The target is the TnpV protein from Ruthenibacterium.

Target sequence: MTYTTQNGVRYPDLMLEEPEAAPGKYGLLRLRYLEKSDPGQLNSLLLEGALNSHLAQIDRQVRGQVEQTLERLVQRTRLPDKQTDPLGWAGTMNSLRQQAEETAMELIYGS

Starting binder sequence: SPEEEAFNLIVKIAGIMAGAVESYEEADEYRELLHSIAKIAYEGGAISKDVLEEALSIIDERIEEATQ

Structure prediction before any mutation:
């Protein structure tokens, strides 16, 4: 690690590969769950400085599972033609996404 | 310090949630959740009472800005 000096204060060169990820909607659902059902774990994550990364990890895991499930559902479902029935296509895709989300809820509400 | 880290994290989450507000109902729900999180941190010893009051004030400000 190299260091950068500014205003007489020495800092390690901070390699922030990316801005800290937002928790997303599934991360917010996890936060709601922790607040209601496991405030002890919530407090421990706050004390460790790990709450945001935990929520972001949950969100990524849920999104990955939802995407995999959605691909399988789309392959098994006859979709309306997007060009001639765009509302029907959007409605069907939303329904399939909701089904996929239901299969991933245990990641949010599990331990 | 661990207190500063906990405070900064609460404020950061508040900003993220405020940015996601799309209705007055969501604003009320997010405000209540953020208040509860800050109070849990206080009751669990992560932040002092003075820091709790500052966090609650910032939460309310961020949520109100999001509804404007």
């Amino acid at each position: 690690m190299t260091y950068t000096t500014q205003n007489g204060v020495r800092y390690p060169d901070l390699m922030l590969e990316e801005p800290e990820a937002a928790p997303g909607k599934y991360g917010l659902l996890r936060l709601r769950y922790l607040e209601k059902s496991d405030p002890g774990q919530l407090n421990s994550l706050l004390l460790e400085g790990a709450l945001n990364s935990h929520l972001a990890q949950i969100d990524r895991q849920v999104r990955g599972q939802v995407e995999q499930t959605l691909e399988r559902l789309v392959q098994r479902t006859r979709l309306p033609d997007k060009q001639t029935d765009p509302l029907g296509w959007a409605g069907t895709m939303n329904s399939l996404r909701q089904q996929a989300e239901e299969t991933a809820m245990e990641l949010i509400y599990g331990s | 310090s661990p207190e500063e880290e906990a405070f900064n994290l609460i404020v950061k989450i508040a900003g993220i949630m405020a940015g996601a507000v799309e209705s007055y109902e969501e604003a009320d729900e997010y405000r209540e959740l953020l208040h509860s999180i800050a109070k849990i941190a206080y009751e669990g010893g992560a932040i002092s009472k003075d820091v709790l009051e500052e966090a609650l004030s910032i939460i309310d400000e961020r949520i109100e800005e999001a509804t404007q």

Every structure and every effect on binding described here comes from computation, not experiment.

## Round 1: K12H and A46M

Our first parent is the starting binder, whose K12, in helix 1, forms a salt bridge with target E20, while loop residue A46 rests against target L47. Together, the substitutions are predicted to impair binding severely. No reliable pose emerges, so we cannot tell whether a lost charge pair or a crowded loop is responsible.

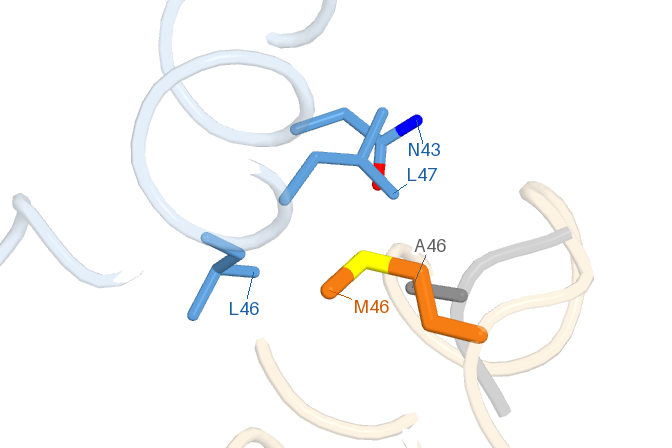
A46M beside target N43, L46 and L47, with the old side chain gray, the new one orange and target residues blue. Throughout, dashed lines are the polar contacts of just the one model drawn; the discussion ignores those that don't recur across predictions.

## Round 2: L33A and A41Y

In helix 2, L33 lies against target R32 and E35, and A41 grazes target N43 and L46. The variant comes out far behind in the prediction. Its placement is uncertain, but alanine may remove useful packing, and tyrosine may not fit.

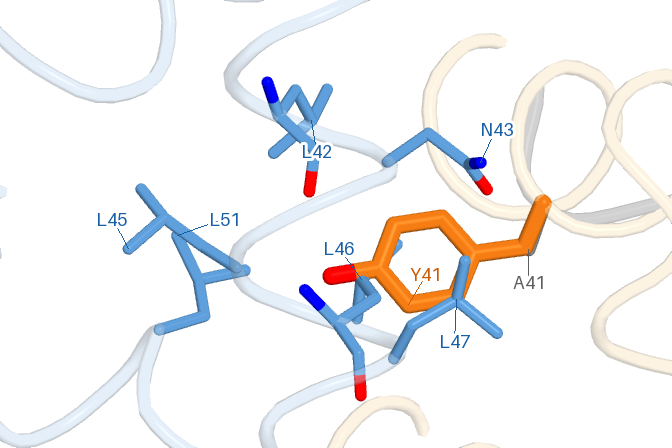
A41Y overlaid on the parent's pose, near target L42, N43, L46 and L47.

## Round 3: K12E and G44A

Here we reverse the charge facing target E20 and replace G44, whose backbone hydrogen-bonds to target N43. Predicted affinity decreases. The binder shifts, with E12 hydrogen-bonding to target N52 and A44 touching N43. Repulsion from E20 could contribute, as could the added methyl group.

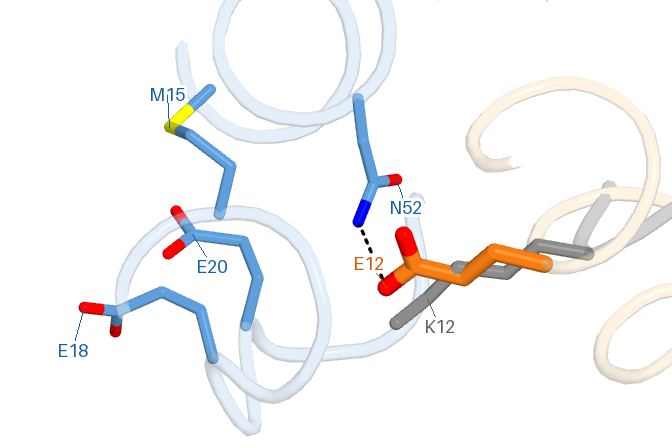
K12E with target M15, E18, E20 and N52.

## Round 4: I10Q and A46L

Binder I10 only brushes target L46, while A46 meets target L47. The predicted effect is negative, and the model finds no dependable pose. Both larger residues at position 46 have now accompanied losses, hinting at limited room, though neither was tried alone.

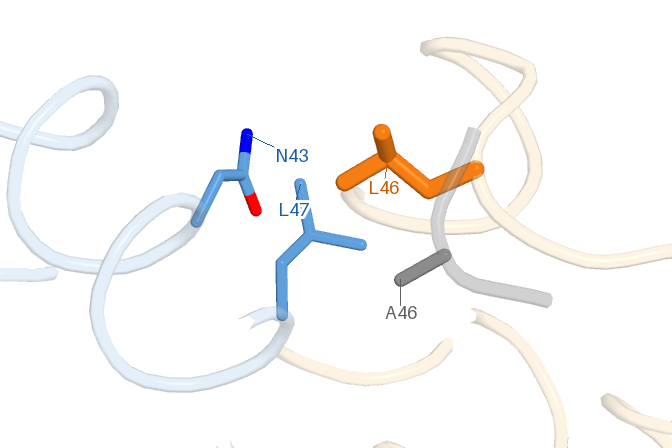
A46L next to target N43 and L47.

## Round 5: L9W and I16L

Along helix 1, L9 contacts target L51 and N52, and I16 contacts target A22 and P23. This pair is predicted to improve binding greatly, and the variant becomes the parent.

W9 keeps both of leucine's partners, reaches target L31 and adds a hydrogen bond to N52, whereas L16 has no lasting contact. Tryptophan's broad ring and polar NH plausibly explain the gain, although the two substitutions are not separated.

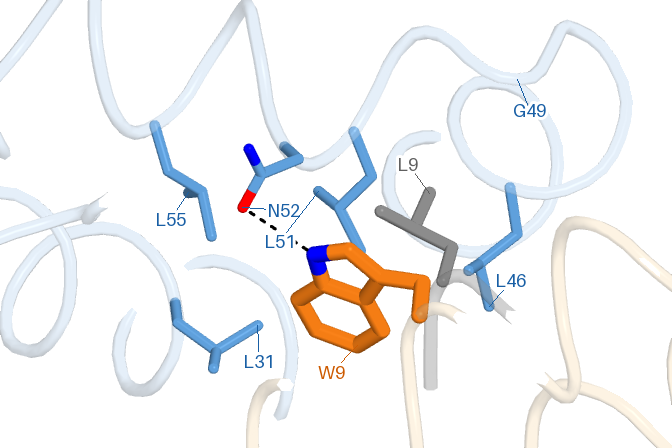
L9W among target L31, L46, L51 and N52.

## Round 6: K12E and I37Y

In the new parent, K12 has no stable partner, and I37, in helix 2, leans on target L31. By the model, this variant is much less likely to bind. Without a trustworthy pose, we can only suspect that tyrosine's hydroxyl is poorly suited to the target's leucine-rich surface.

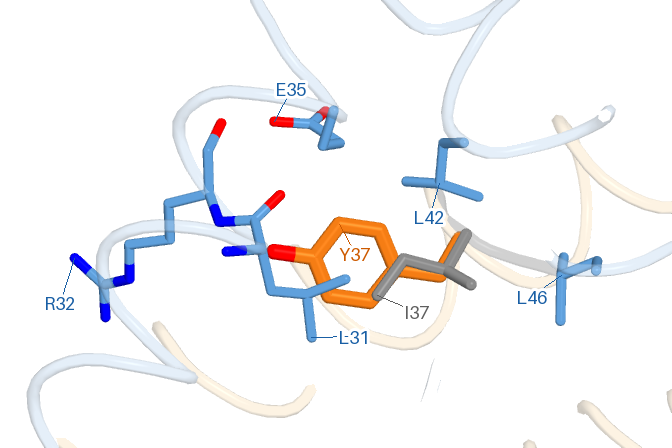
I37Y overlaid on the parent's pose, with target L31, E35, L42 and L46.

## Round 7: E29W and I37F

Binder E29, in helix 2, now just reaches target R32, and I37 contacts target L31. Predicted affinity is essentially unchanged, so the parent stays.

W29 lies against target L29 and R32. F37 meets target L42, L46 and L51, and its backbone hydrogen-bonds to target E35. Other contacts appear too, but binder L33 and S36 lose their packing against E35, and G44 loses its bond to target N43. The gains and losses may simply cancel.

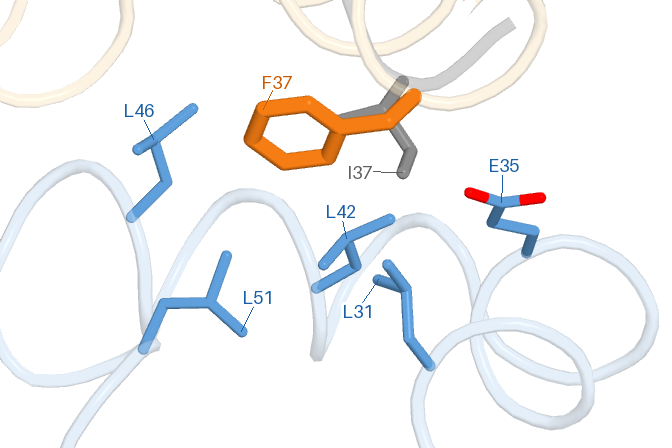
I37F among target L31, E35, L42, L46 and L51.

## Round 8: L33E and I37H

These two hydrophobic binder residues cover target L31, R32 and E35 between them. The predicted effect is strongly negative, with no convincing pose. Polar groups are probably costly to bury here, and the new glutamate may also repel target E35.

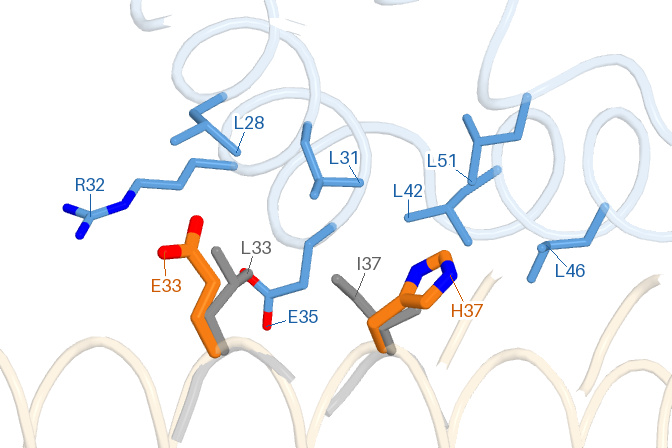
L33E and I37H overlaid on the parent's pose, facing target L31, R32, E35 and L42.

## Round 9: M17F and A41L

Binder M17, in helix 1, has no persistent contact, and A41 skims target N43 and L46. Predicted affinity decreases sharply.

F17 reaches target P23 and L28, and L41 meets L46. However, the binder moves: although K12 gains a salt bridge with target E18, W9 loses its packing against target L31 and N52. The added bulk may be levering the binder out of a better arrangement.

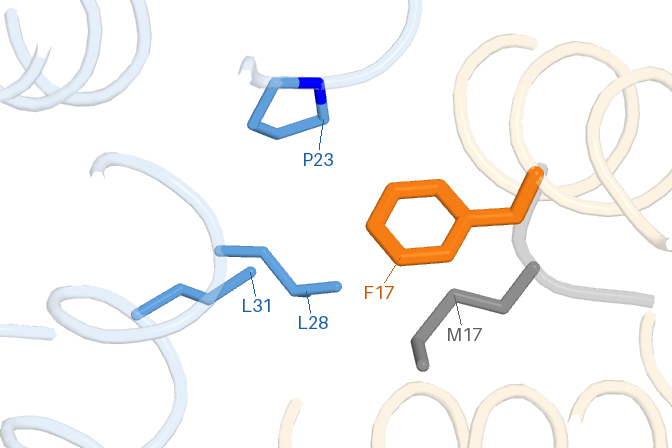
M17F with target P23, L28 and L31.

## Round 10: A6G and Y30Q

A6, in helix 1, lightly touches target L46, while Y30, in helix 2, has no regular partner. This variant comes out behind in the prediction. Neither new residue holds a contact, the pose changes, and W9 loses its hydrogen bond to target N52. The cause may be indirect, perhaps glycine loosening the helix.

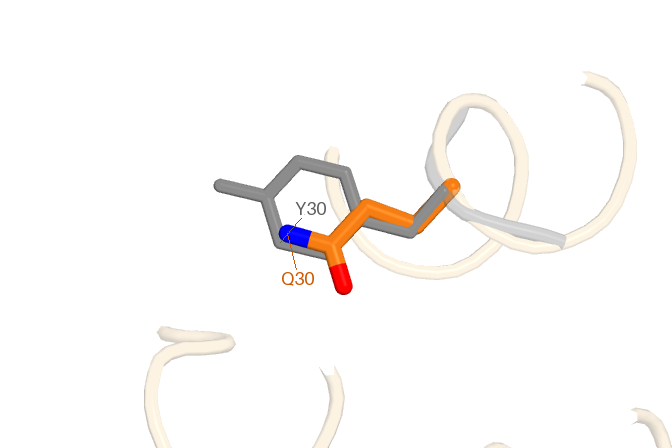
Y30Q with the parent overlaid on the new pose and no target residue near enough to draw.

## Round 11: I40N and T67I

I40, in helix 2, nestles against target E35, P39 and L42, whereas T67, in helix 3, makes no consistent contact. The substitutions are predicted to impair binding heavily. The model cannot place this variant with confidence, but losing the hydrophobic side chain at position 40 seems the likelier cause.

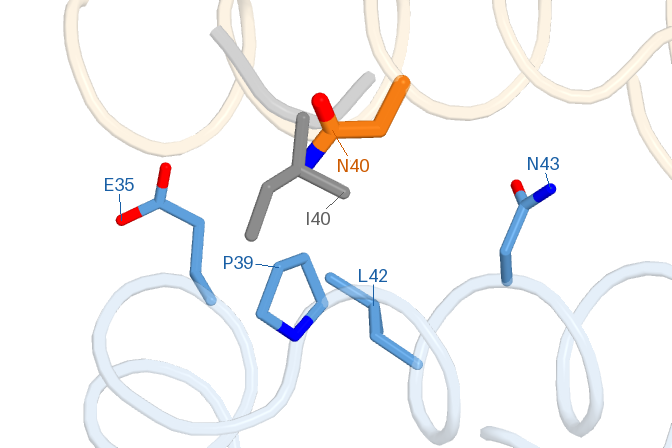
I40N beside target E35, P39, L42 and N43.

## Round 12: E5D and A46S

E5, in helix 1, brushes target G49, and A46 sits against target L47. The variant comes out level in the prediction and is not kept.

D5 has no firm contact, while S46 retains L47 and hydrogen-bonds to target N43, suggesting that a small polar residue fits. The binder shifts and gains packing elsewhere, perhaps offset by W9 losing target L31 and its bond to target N52.

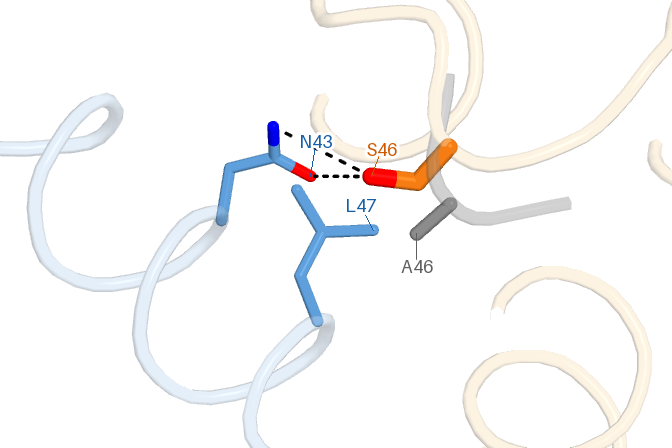
A46S with target N43 and L47.

## Round 13: E5R and W9E

Binder E5 scarcely reaches target G49, but W9 covers target L31, L51 and N52 and hydrogen-bonds to the last. Predicted affinity increases, and this variant becomes the parent.

In a shifted pose, R5 lies along target L47 and G49 and hydrogen-bonds to the L47 backbone. E9 touches G49 and hydrogen-bonds to the backbone of L51 and N52, with further bonds to N52. Binder A6 also gains a backbone-to-backbone bond with target L46. The target turns through a loop into a helix here, and its exposed backbone likely suits polar partners. The credit belongs to the pair.

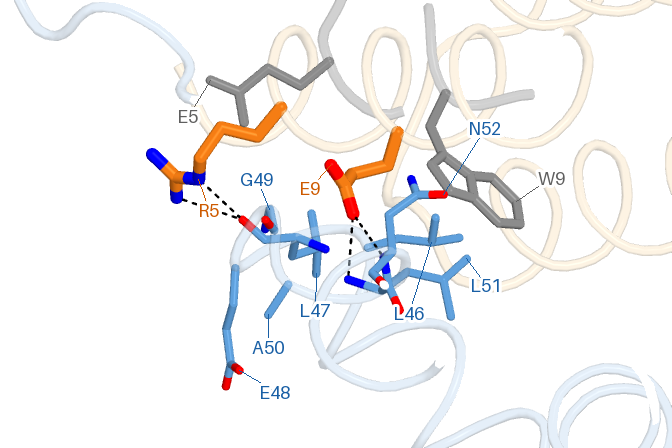
W9E and E5R along target L46, L47, G49, L51 and N52.

## Round 14: E9Q and E29Y

Binder E9 holds those bonds to target L51 and N52, while E29 only grazes target R32. The predicted effect is neutral, leaving the parent in place. Q9 bonds to the backbone of target G49, L51 and N52, and Y29 remains marginal. Hydrogen bonding therefore seems more important than negative charge at position 9.

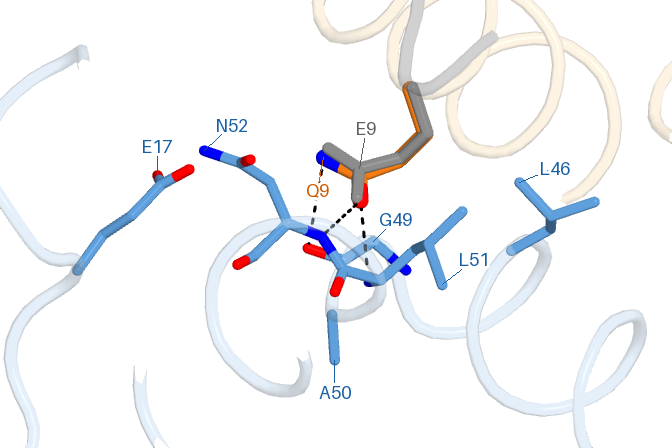
E9Q near target G49, A50, L51 and N52.

## Round 15: L16A and I37V

In this parent, L16 touches target A22, and I37 touches target L31 and L42. Predicted affinity holds about steady, and we keep the parent. Both smaller residues retain those partners, which probably explains why trimming is tolerated.

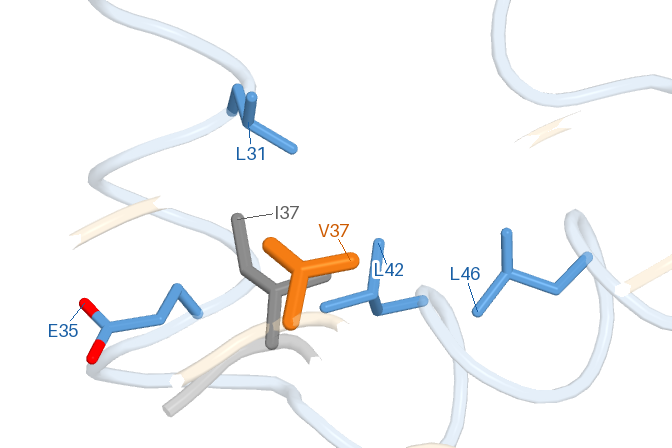
I37V with target L31, E35, L42 and L46.

## Round 16: I40W and A41T

Binder I40 contacts target E35, P39 and L42, with a backbone bond to target N43, while A41 sits at the edge of target N43 and L46. The model makes this variant far less likely to bind. W40 keeps only P39, and T41 meets L46. Tryptophan may be too large, though threonine could also crowd the interface.

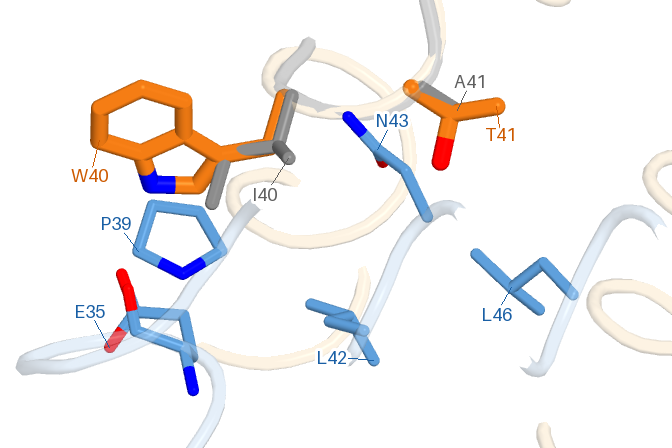
I40W and A41T facing target E35, P39, L42, N43 and L46.

## What this target wants

The best design in the predictions comes from round 13 and carries E5R, L9E and I16L relative to the start. Its modelled interface is confident, and its predicted binding is far better than the starting binder's.

Final sequence: SPEERAFNEIVKIAGLMAGAVESYEEADEYRELLHSIAKIAYEGGAISKDVLEEALSIIDERIEEATQ

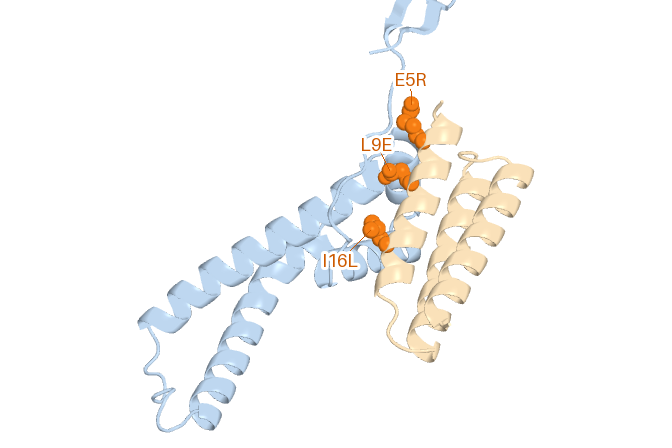
The final complex, with the target pale blue, the binder pale orange and side chains that differ from the start as orange spheres.

On binder helix 1, the predictions favor hydrogen bonds to the target's stretch from L46 to N52, with arginine at position 5 and glutamate or glutamine at position 9. On helix 2, they favor hydrophobic side chains against target L31, E35, P39 and L42: leucine at 33, isoleucine at 40, and isoleucine or valine at 37, where phenylalanine is also tolerated in an earlier parent.

Because substitutions come in pairs, the cautions are inferences. The predictions favor keeping binder positions 41 and 46 small, avoiding polar side chains at 33, 37 and 40, and neither shrinking L33 to alanine nor enlarging I40 to tryptophan.